# Editing a nanobody against a bacterial HMA domain-containing protein

Target sequence: MTTVTYSIPNISCNHCVHTITMELTDMAGVSSVEADMEGKQATISFEPPATETGIKELLTEINYPVAG

Starting nanobody (VHH), numbered sequentially along the chain: QVQLVESGGGLVQAGDSLRLSCAASGRTDSLSAMAWFRQAPGKEREFVAAIRWMSGITYYADSVRGRFTISKDNAKNTVNLRMNSLKSEDTAIYYCAAASRGSTTRARDEEKYNYWGQGTQVTVSS

In silico complex, binder last:
């Protein structure tokens, strides 16, 4: 089980949080997603087959890219 | 086990509209995205449009943005492509594609799609 926290500057509303949560939770291997509108970040817990690279690619694809 | 059947293709005049439909059957609750691709004679198959199943986020090729609209009808397990302002360069075989859960990080990449229909011909005459 790996837990990471990413800065996601495009989070601006509860709809953003819901979209991120819904799409990441659908990814195989993701066990929890905690997105924070005020902090503009998300904390994701995952294990294989999910990967950090795959999570970041999905976030970019749905227009919520992780800041450097 | 998802089967895809396209319908709605045909011969039309430039400037006309067409609506393609793709009916999905089988284990459709395991889908993460559906898309349309097309292949014109002598060209490689290219991305047209996609819709993410859970969120409804849509993607379009630049050549069709503003003219084509992808949508889904969950009650009928159907994905539609409404094509407006058709041009001769839109002439192609249009393929419906579907991706299973866990494989759709890049909705535009045809290699991410596990299920494909047989295609429907769209011909736009001037």
């Amino acid at each position: 089980m790996t837990t990471v926290t990413y800065s996601i500057p495009n989070i601006s509303c509860n709809h953003c949080v819901h979209t991120i949560t819904m799409e990441l939770t659908d990814m195989a291997g993701v066990s929890s997603v905690e997105a924070d509108m005020e902090g503009k970040q998300a904390t994701i817990s995952f294990e294989p087959p999910a990967t950090e690279t795959g999570i970041k690619e999905l976030l970019t694809e749905i227009n919520y890219p992780v800041a450097g | 086990q998802v089967q895809l059947v396209e319908s709605g293709g045909g011969l039309v005049q430039a400037g006309d509209s067409l609506r393609l439909s793709c009916a999905a059957s089988g284990r459709t609750d395991s889908l993460s995205a559906m898309a349309w691709f097309r292949q014109a004679p002598g060209k490689e198959r290219e991305f047209v449009a996609a819709i993410r199943w859970m969120s409804g986020i849509t993607y379009y090729a630049d050549s069709v943005r503003g003219r084509f609209t992808i949508s889904k009808d969950n009650a009928k397990n159907t994905v539609n492509l409404r094509m407006n302002s058709l041009k001769s360069e839109d002439t192609a075989i249009y393929y419906c594609a579907a991706a299973s859960r866990g494989s759709t990080t890049r909705a535009r990449d045809e290699e991410k799609y596990n299920y494909w229909g047989q295609g429907t011909q769209v011909t736009v005459s001037s």

All structures and effects described here are computed predictions, and none has been measured experimentally.

## Round 1: S55N+Y59W+R101F

In the nanobody's CDR2, S55 hydrogen-bonds to target E23 and Y59 to the backbone of target E61, while R101 in CDR3 forms a salt bridge with target D26. What this variant does to predicted binding is reduce it, so the starting nanobody remains the working design. No reliable pose emerges, and with three polar contacts altered together, none can be singled out.

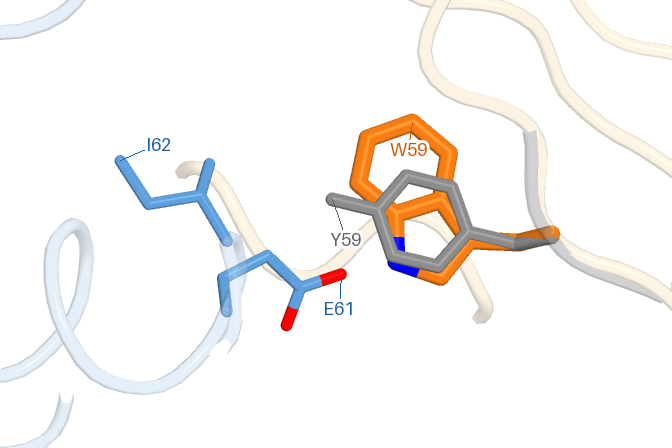
Y59W overlaid on the earlier pose near target E61 and I62, with the old side chain gray, the new one orange and target residues blue. These views use one predicted model apiece and draw its polar contacts as dashes; only those that persist from model to model count as bonds in the text.

## Round 2: Y59R+R101G+T105S

Y59 and R101 again start from their contacts with target E61 and D26, and T105 in CDR3 rests against target L58. Due to these edits, the modelled interaction is undermined, and they are dropped. The placement becomes uncertain. Glycine removes a charge and loosens the loop, and serine offers leucine less nonpolar surface; either could contribute.

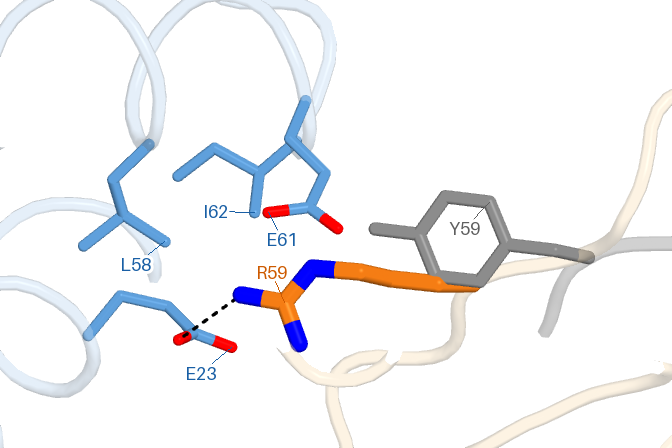
Y59R with target E23, L58, E61 and I62.

## Round 3: R52H+R101S

R52 in CDR2 forms a salt bridge with target E23 and touches target I62, while R101 pairs with target D26. For this variant, predicted binding worsens, and the working design stands. The model finds no dependable pose, plausibly because two positive charges are withdrawn from an acidic helix.

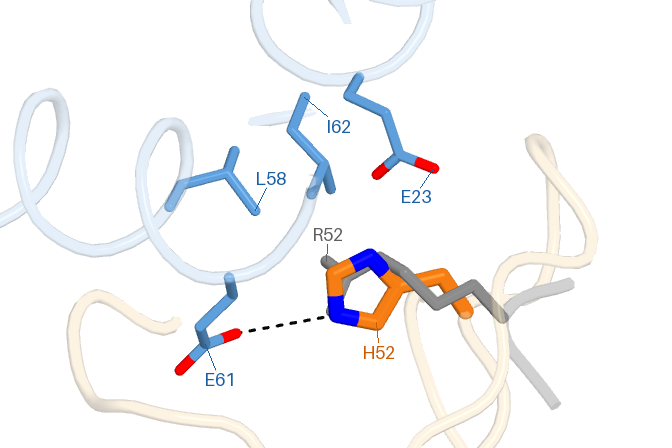
R52H with target E23, L58, E61 and I62.

## Round 4: R52Q+T105N

These edits replace the arginine paired with target E23 and the threonine beside target L58. Their predicted effect is to weaken binding, and neither is kept. The complex has no well-defined arrangement. Glutamine can form hydrogen bonds but lacks arginine's charge and reach, and asparagine is probably a poor neighbour for leucine.

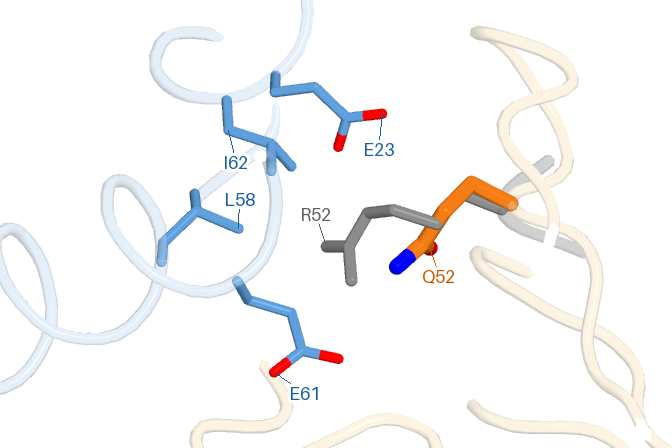
R52Q overlaid on the earlier pose, with target E23, L58, E61 and I62.

## Round 5: S55D+R106F

S55 bonds to target E23 through both backbone and side chain, whereas R106 in CDR3 only grazes target E57 and E61. With these edits the computed interaction suffers, so both are discarded. No pose is trustworthy. Aspartate would put a negative charge beside E23, and phenylalanine removes a positive one near two more glutamates.

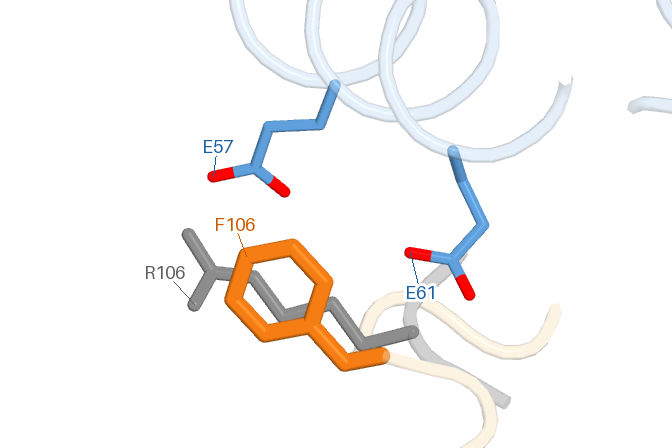
R106F overlaid on the earlier pose, with target E57 and E61.

## Round 6: R52L+Y59V+A107S

R52 pairs with target E23, Y59 bonds to the backbone of target E61, and the backbone of A107 in CDR3 also bonds to E61. Predicted binding declines, and the starting design stays. The pose is again unresolved. Loss of the R52 charge is a suspect shared with rounds 3 and 4, although none of these variants isolates it.

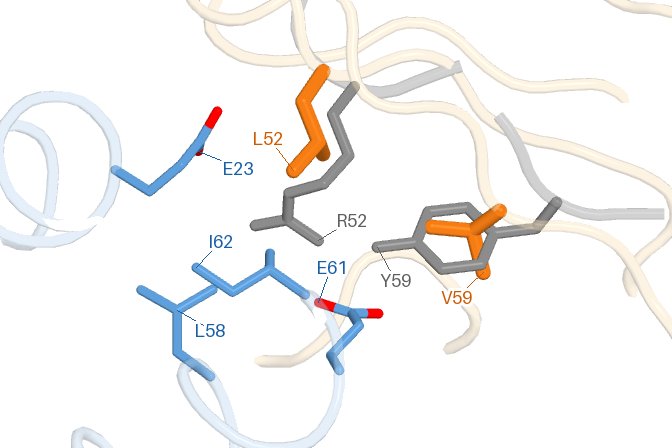
R52L and Y59V with target E23, L58, E61 and I62.

## Round 7: W53L+M54I+T105W

In CDR2, W53 makes no lasting target contact and M54 lies against target M22 and D26; T105 touches target L58. What this variant does to predicted binding is improve it, and it becomes the working design.

L53 still makes no steady contact, but I54 adds target E23 to its neighbours. W105 lies against target E61, which the nanobody's R106 now also contacts, while R52 leaves target I62. The branched isoleucine and broad indole may cover the helical surfaces better, though the credit belongs to the three edits together.

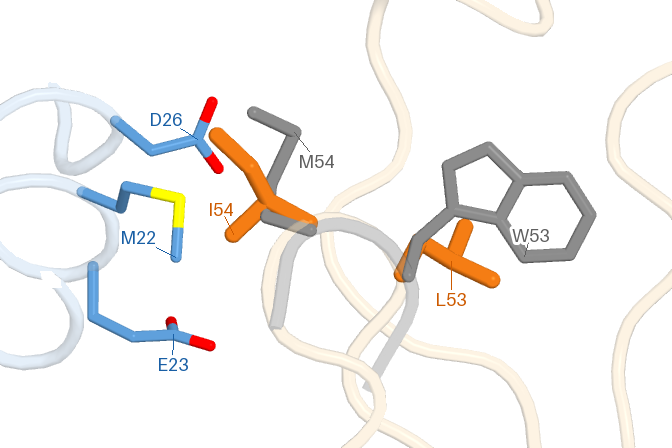
M54I and W53L with target M22, E23 and D26.

## Round 8: S55A

This edit removes only the hydroxyl of S55, which hydrogen-bonds to target E23. Due to S55A, the modelled interaction is severely undermined, and serine stays. The nanobody no longer docks reliably. Since nothing else changes, the hydroxyl's bond to the carboxylate is probably an anchor, one that asparagine and aspartate may also have been unable to reproduce.

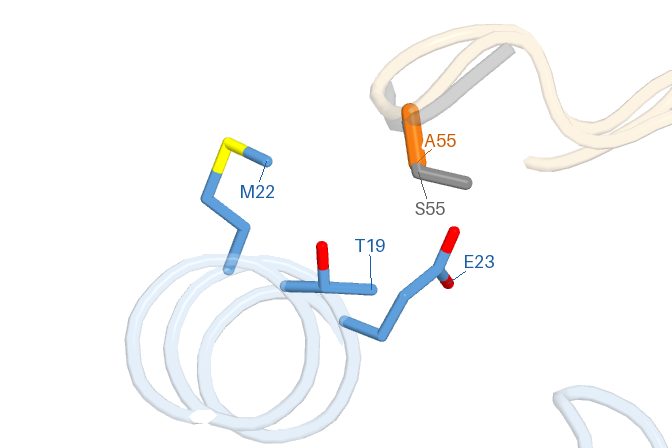
S55A overlaid on the earlier pose, with target T19, M22 and E23.

## Round 9: I54V+S103G

I54 sits against target M22, E23 and D26, and S103 in CDR3 brushes target M27, P49, T51 and G54. Here predicted binding improves, and both edits enter the working design.

V54 keeps all three neighbours, so a smaller branched side chain appears sufficient. G103 only skims target M27 and G54, while the nanobody's T104 gains contact with target T53 and E57. Glycine may let the loop settle differently, but its share cannot be separated from valine's.

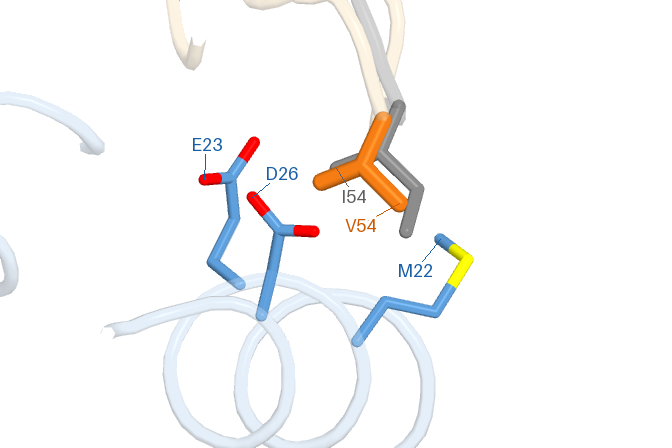
I54V with target M22, E23 and D26.

## Round 10: R101W+W105Y

R101 holds its salt bridge to target D26, and W105 covers target E61. These edits cut predicted binding sharply and are not kept. No credible pose remains. Tryptophan cannot pair with the aspartate as arginine does, and tyrosine offers a smaller ring than the one it replaces, so either may be responsible.

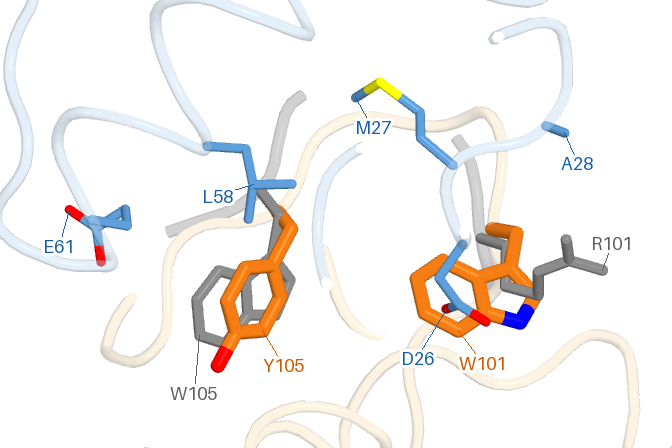
R101W and W105Y overlaid on the earlier pose, with target D26, M27, A28, L58 and E61.

## Round 11: G103T

G103 lies just within reach of target M27 and G54. With threonine here, the computed interaction is weakened, and glycine is retained. T103 meets target P49 and the nanobody's R106 contacts target E57, but S55 loses its backbone bond to target E23 and T104 leaves target T53. A β-branched residue may shift the loop enough to disturb contacts elsewhere.

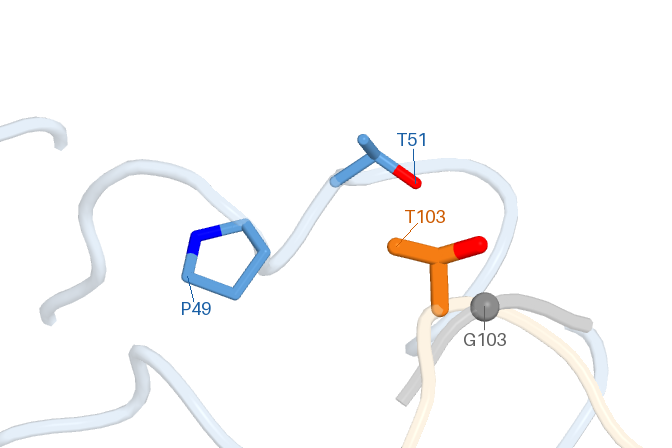
G103T with target P49 and T51.

## Round 12: S55D+G102S+A107L

S55 is bonded to target E23, G102 in CDR3 lightly touches target M27, and the A107 backbone bonds to target E61. Predicted binding worsens greatly, leaving the working design unchanged. The variant cannot be placed with confidence. Given round 8, losing S55 could be enough, so little is learned about the other two positions.

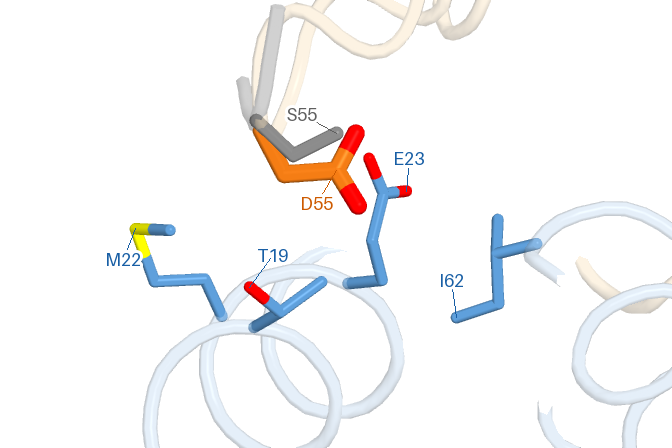
S55D overlaid on the earlier pose, with target T19, M22, E23 and I62.

## Round 13: Y59W+R101Y+R106K

Y59 bonds to the backbone of target E61, R101 pairs with target D26, and R106 now forms a salt bridge with target E57 while touching E61. This variant lowers predicted binding and is set aside.

W59 contacts target E61 and I62 without the hydrogen bond. Y101 hydrogen-bonds to target D26 and touches M27, and K106 lies along target E57 and E61 without an ion pair. The added surface contact apparently does not repay the loss of two salt bridges and a backbone bond.

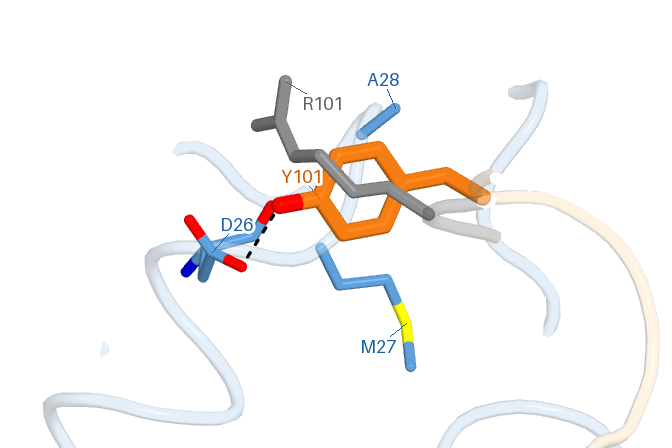
R101Y with target D26, M27 and A28.

## Round 14: R52Y

R52 lies against target E23 and forms a salt bridge with it. Due to this single edit, the modelled interaction is badly damaged, and arginine stays. No convincing pose survives. Together with the histidine, glutamine and leucine variants, this suggests that E23 needs a long, positively charged partner.

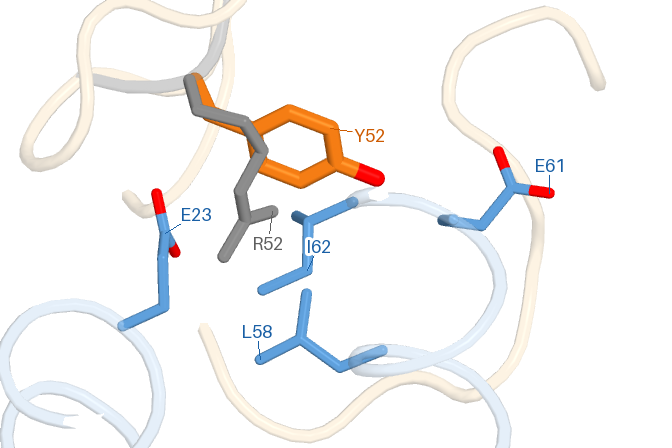
R52Y overlaid on the earlier pose, with target E23, L58, E61 and I62.

## Round 15: G102Y

G102 has only a glancing contact with target M27. With tyrosine in its place, predicted binding improves, and the edit joins the working design.

Y102 rests on target A28 and P49, loop residues whose small nonpolar surfaces probably suit an aromatic ring. The nanobody's R101 gives up its salt bridge with target D26 but now bonds to the backbones of target D26 and A28. R106 switches its salt bridge from target E57 to E61. The R101 ion pair is evidently dispensable in this arrangement.

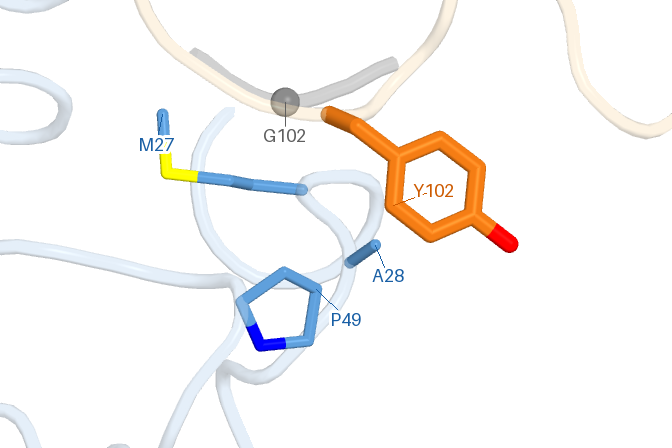
G102Y with target M27, A28 and P49.

## Round 16: R101Y+T104V

R101 bonds to the target backbone at D26 and A28, and T104 sits against target G54 and E57. What these edits do to predicted binding is reduce it drastically, so both are rejected. The pose becomes indeterminate. Tyrosine may not reproduce arginine's bond to D26's backbone, and valine keeps threonine's shape without its hydroxyl; the cause remains open.

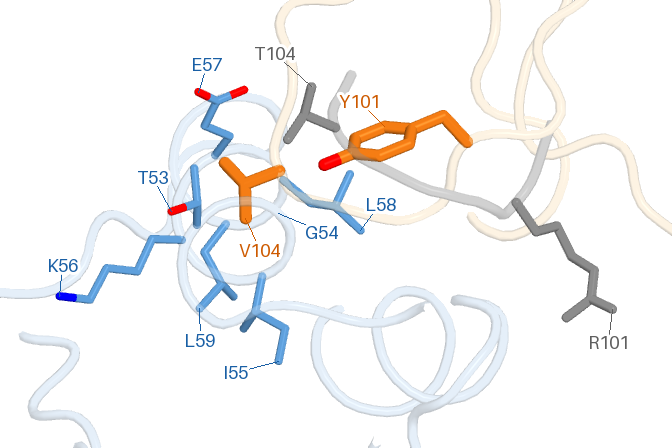
T104V and R101Y overlaid on the earlier pose, with target residues T53 through L59.

## Round 17: G103S+T104Y+K112R

G103 skims target M27 and G54, T104 contacts target G54 and E57, and K112 in CDR3 has no stable target contact. The computed interaction is strongly undermined, and the working design is unchanged.

Neither S103 nor R112 engages the target steadily, and Y104 touches only target G54. The nanobody's Y102 loses target P49, and R106 loses its salt bridge with target E61. A bulky ring close against the helix may displace the loop, though that edit is not isolated.

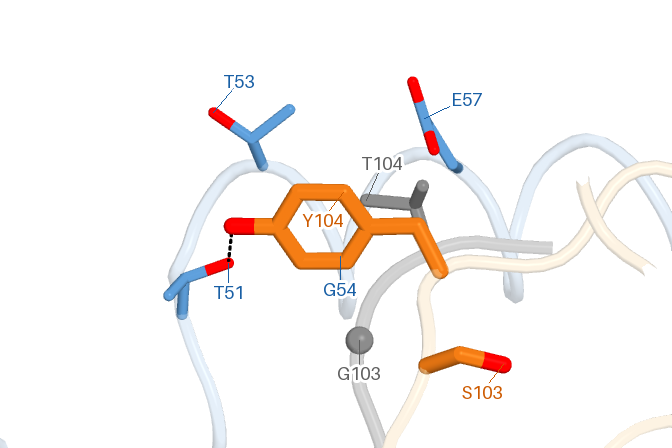
T104Y and G103S with target T51, T53, G54 and E57.

## Round 18: V54M+T104G+W105I

V54 contacts target M22, E23 and D26, T104 meets target G54 and E57, and W105 covers target E61. Predicted binding falls steeply, and none of the edits is carried forward. There is no reliable pose. Methionine was tolerated at position 54 in the starting design, so the two shrunken CDR3 side chains are the likelier cause.

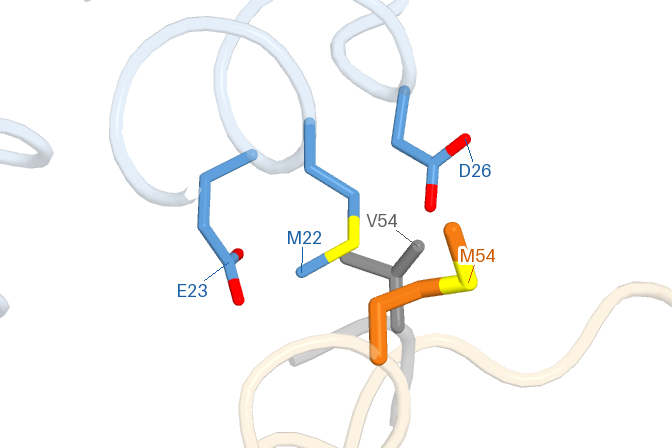
V54M with target M22, E23 and D26.

## Round 19: Y59M+G103S

Y59 touches target E61 and bonds to its backbone, while G103 is in marginal contact with target M27 and G54. This pair strengthens predicted binding and becomes the working design.

M59 only brushes target E61, and S103 has no persistent contact. The nanobody's W105 gains target L58, and R106 moves its salt bridge from target E61 back to E57, while Y102 loses target P49 and T104 loses target E57. Better seating of the tryptophan on leucine may help, but these mixed changes do not clearly explain the gain. The Y59 hydrogen bond thus appears optional, and G103S alone is unlikely to account for round 17.

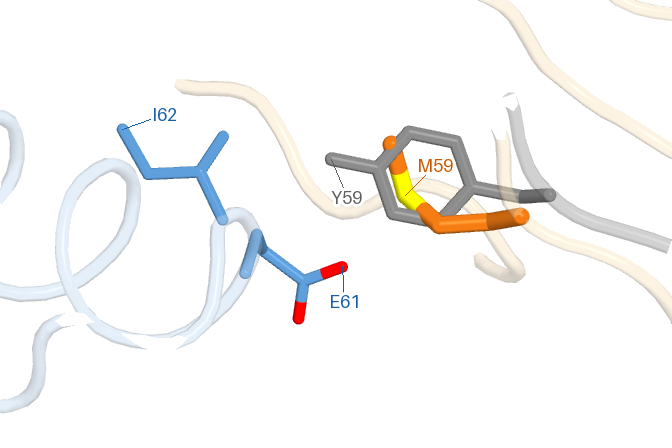
Y59M with target E61 and I62.

## What the predictions favor

The best design overall comes from round 19. It carries W53L+M54V+Y59M+G102Y+T105W, with position 103 back to serine, and has a confidently modelled interface and far better predicted binding than the start.

Final sequence: QVQLVESGGGLVQAGDSLRLSCAASGRTDSLSAMAWFRQAPGKEREFVAAIRLVSGITMYADSVRGRFTISKDNAKNTVNLRMNSLKSEDTAIYYCAAASRYSTWRARDEEKYNYWGQGTQVTVSS

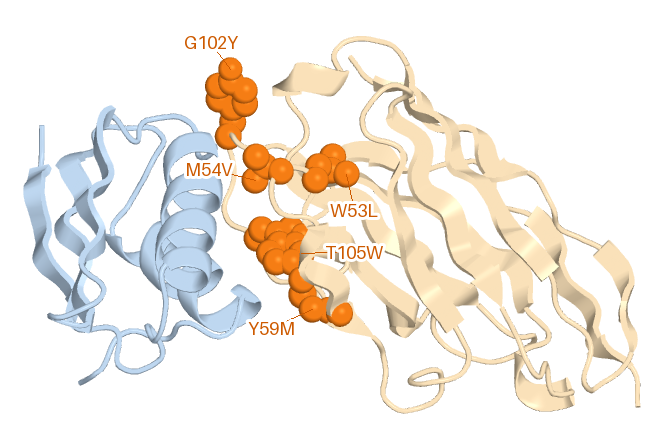
The whole final complex, with the target pale blue, the nanobody pale orange and side chains that differ from the start as orange spheres.

The predictions favor a binder that meets this target's acidic helices with positive charges and hydrogen-bond donors. The clearest requirement is at target E23, which wants the long cation of R52 and the small hydroxyl of S55. Beside them, a compact hydrophobic residue such as V54 suits target M22, E23 and D26, and I57 covers target I62.

In CDR3, the models favor R101 bonding to the target backbone at D26 and A28, an aromatic Y102 on target A28, and a modest T104 against target G54. Target E57, L58 and E61 are served by the broad ring of W105, the charge of R106 and the backbone of A107. Apart from Y102, these CDR3 preferences rest on combined edits and are less certain.

The predictions argue most strongly against replacing R52 or S55, and also against threonine at 103, where glycine and serine are both accommodated. More tentatively, they disfavor removing arginine from 101 or 106, changing T104, or shrinking W105.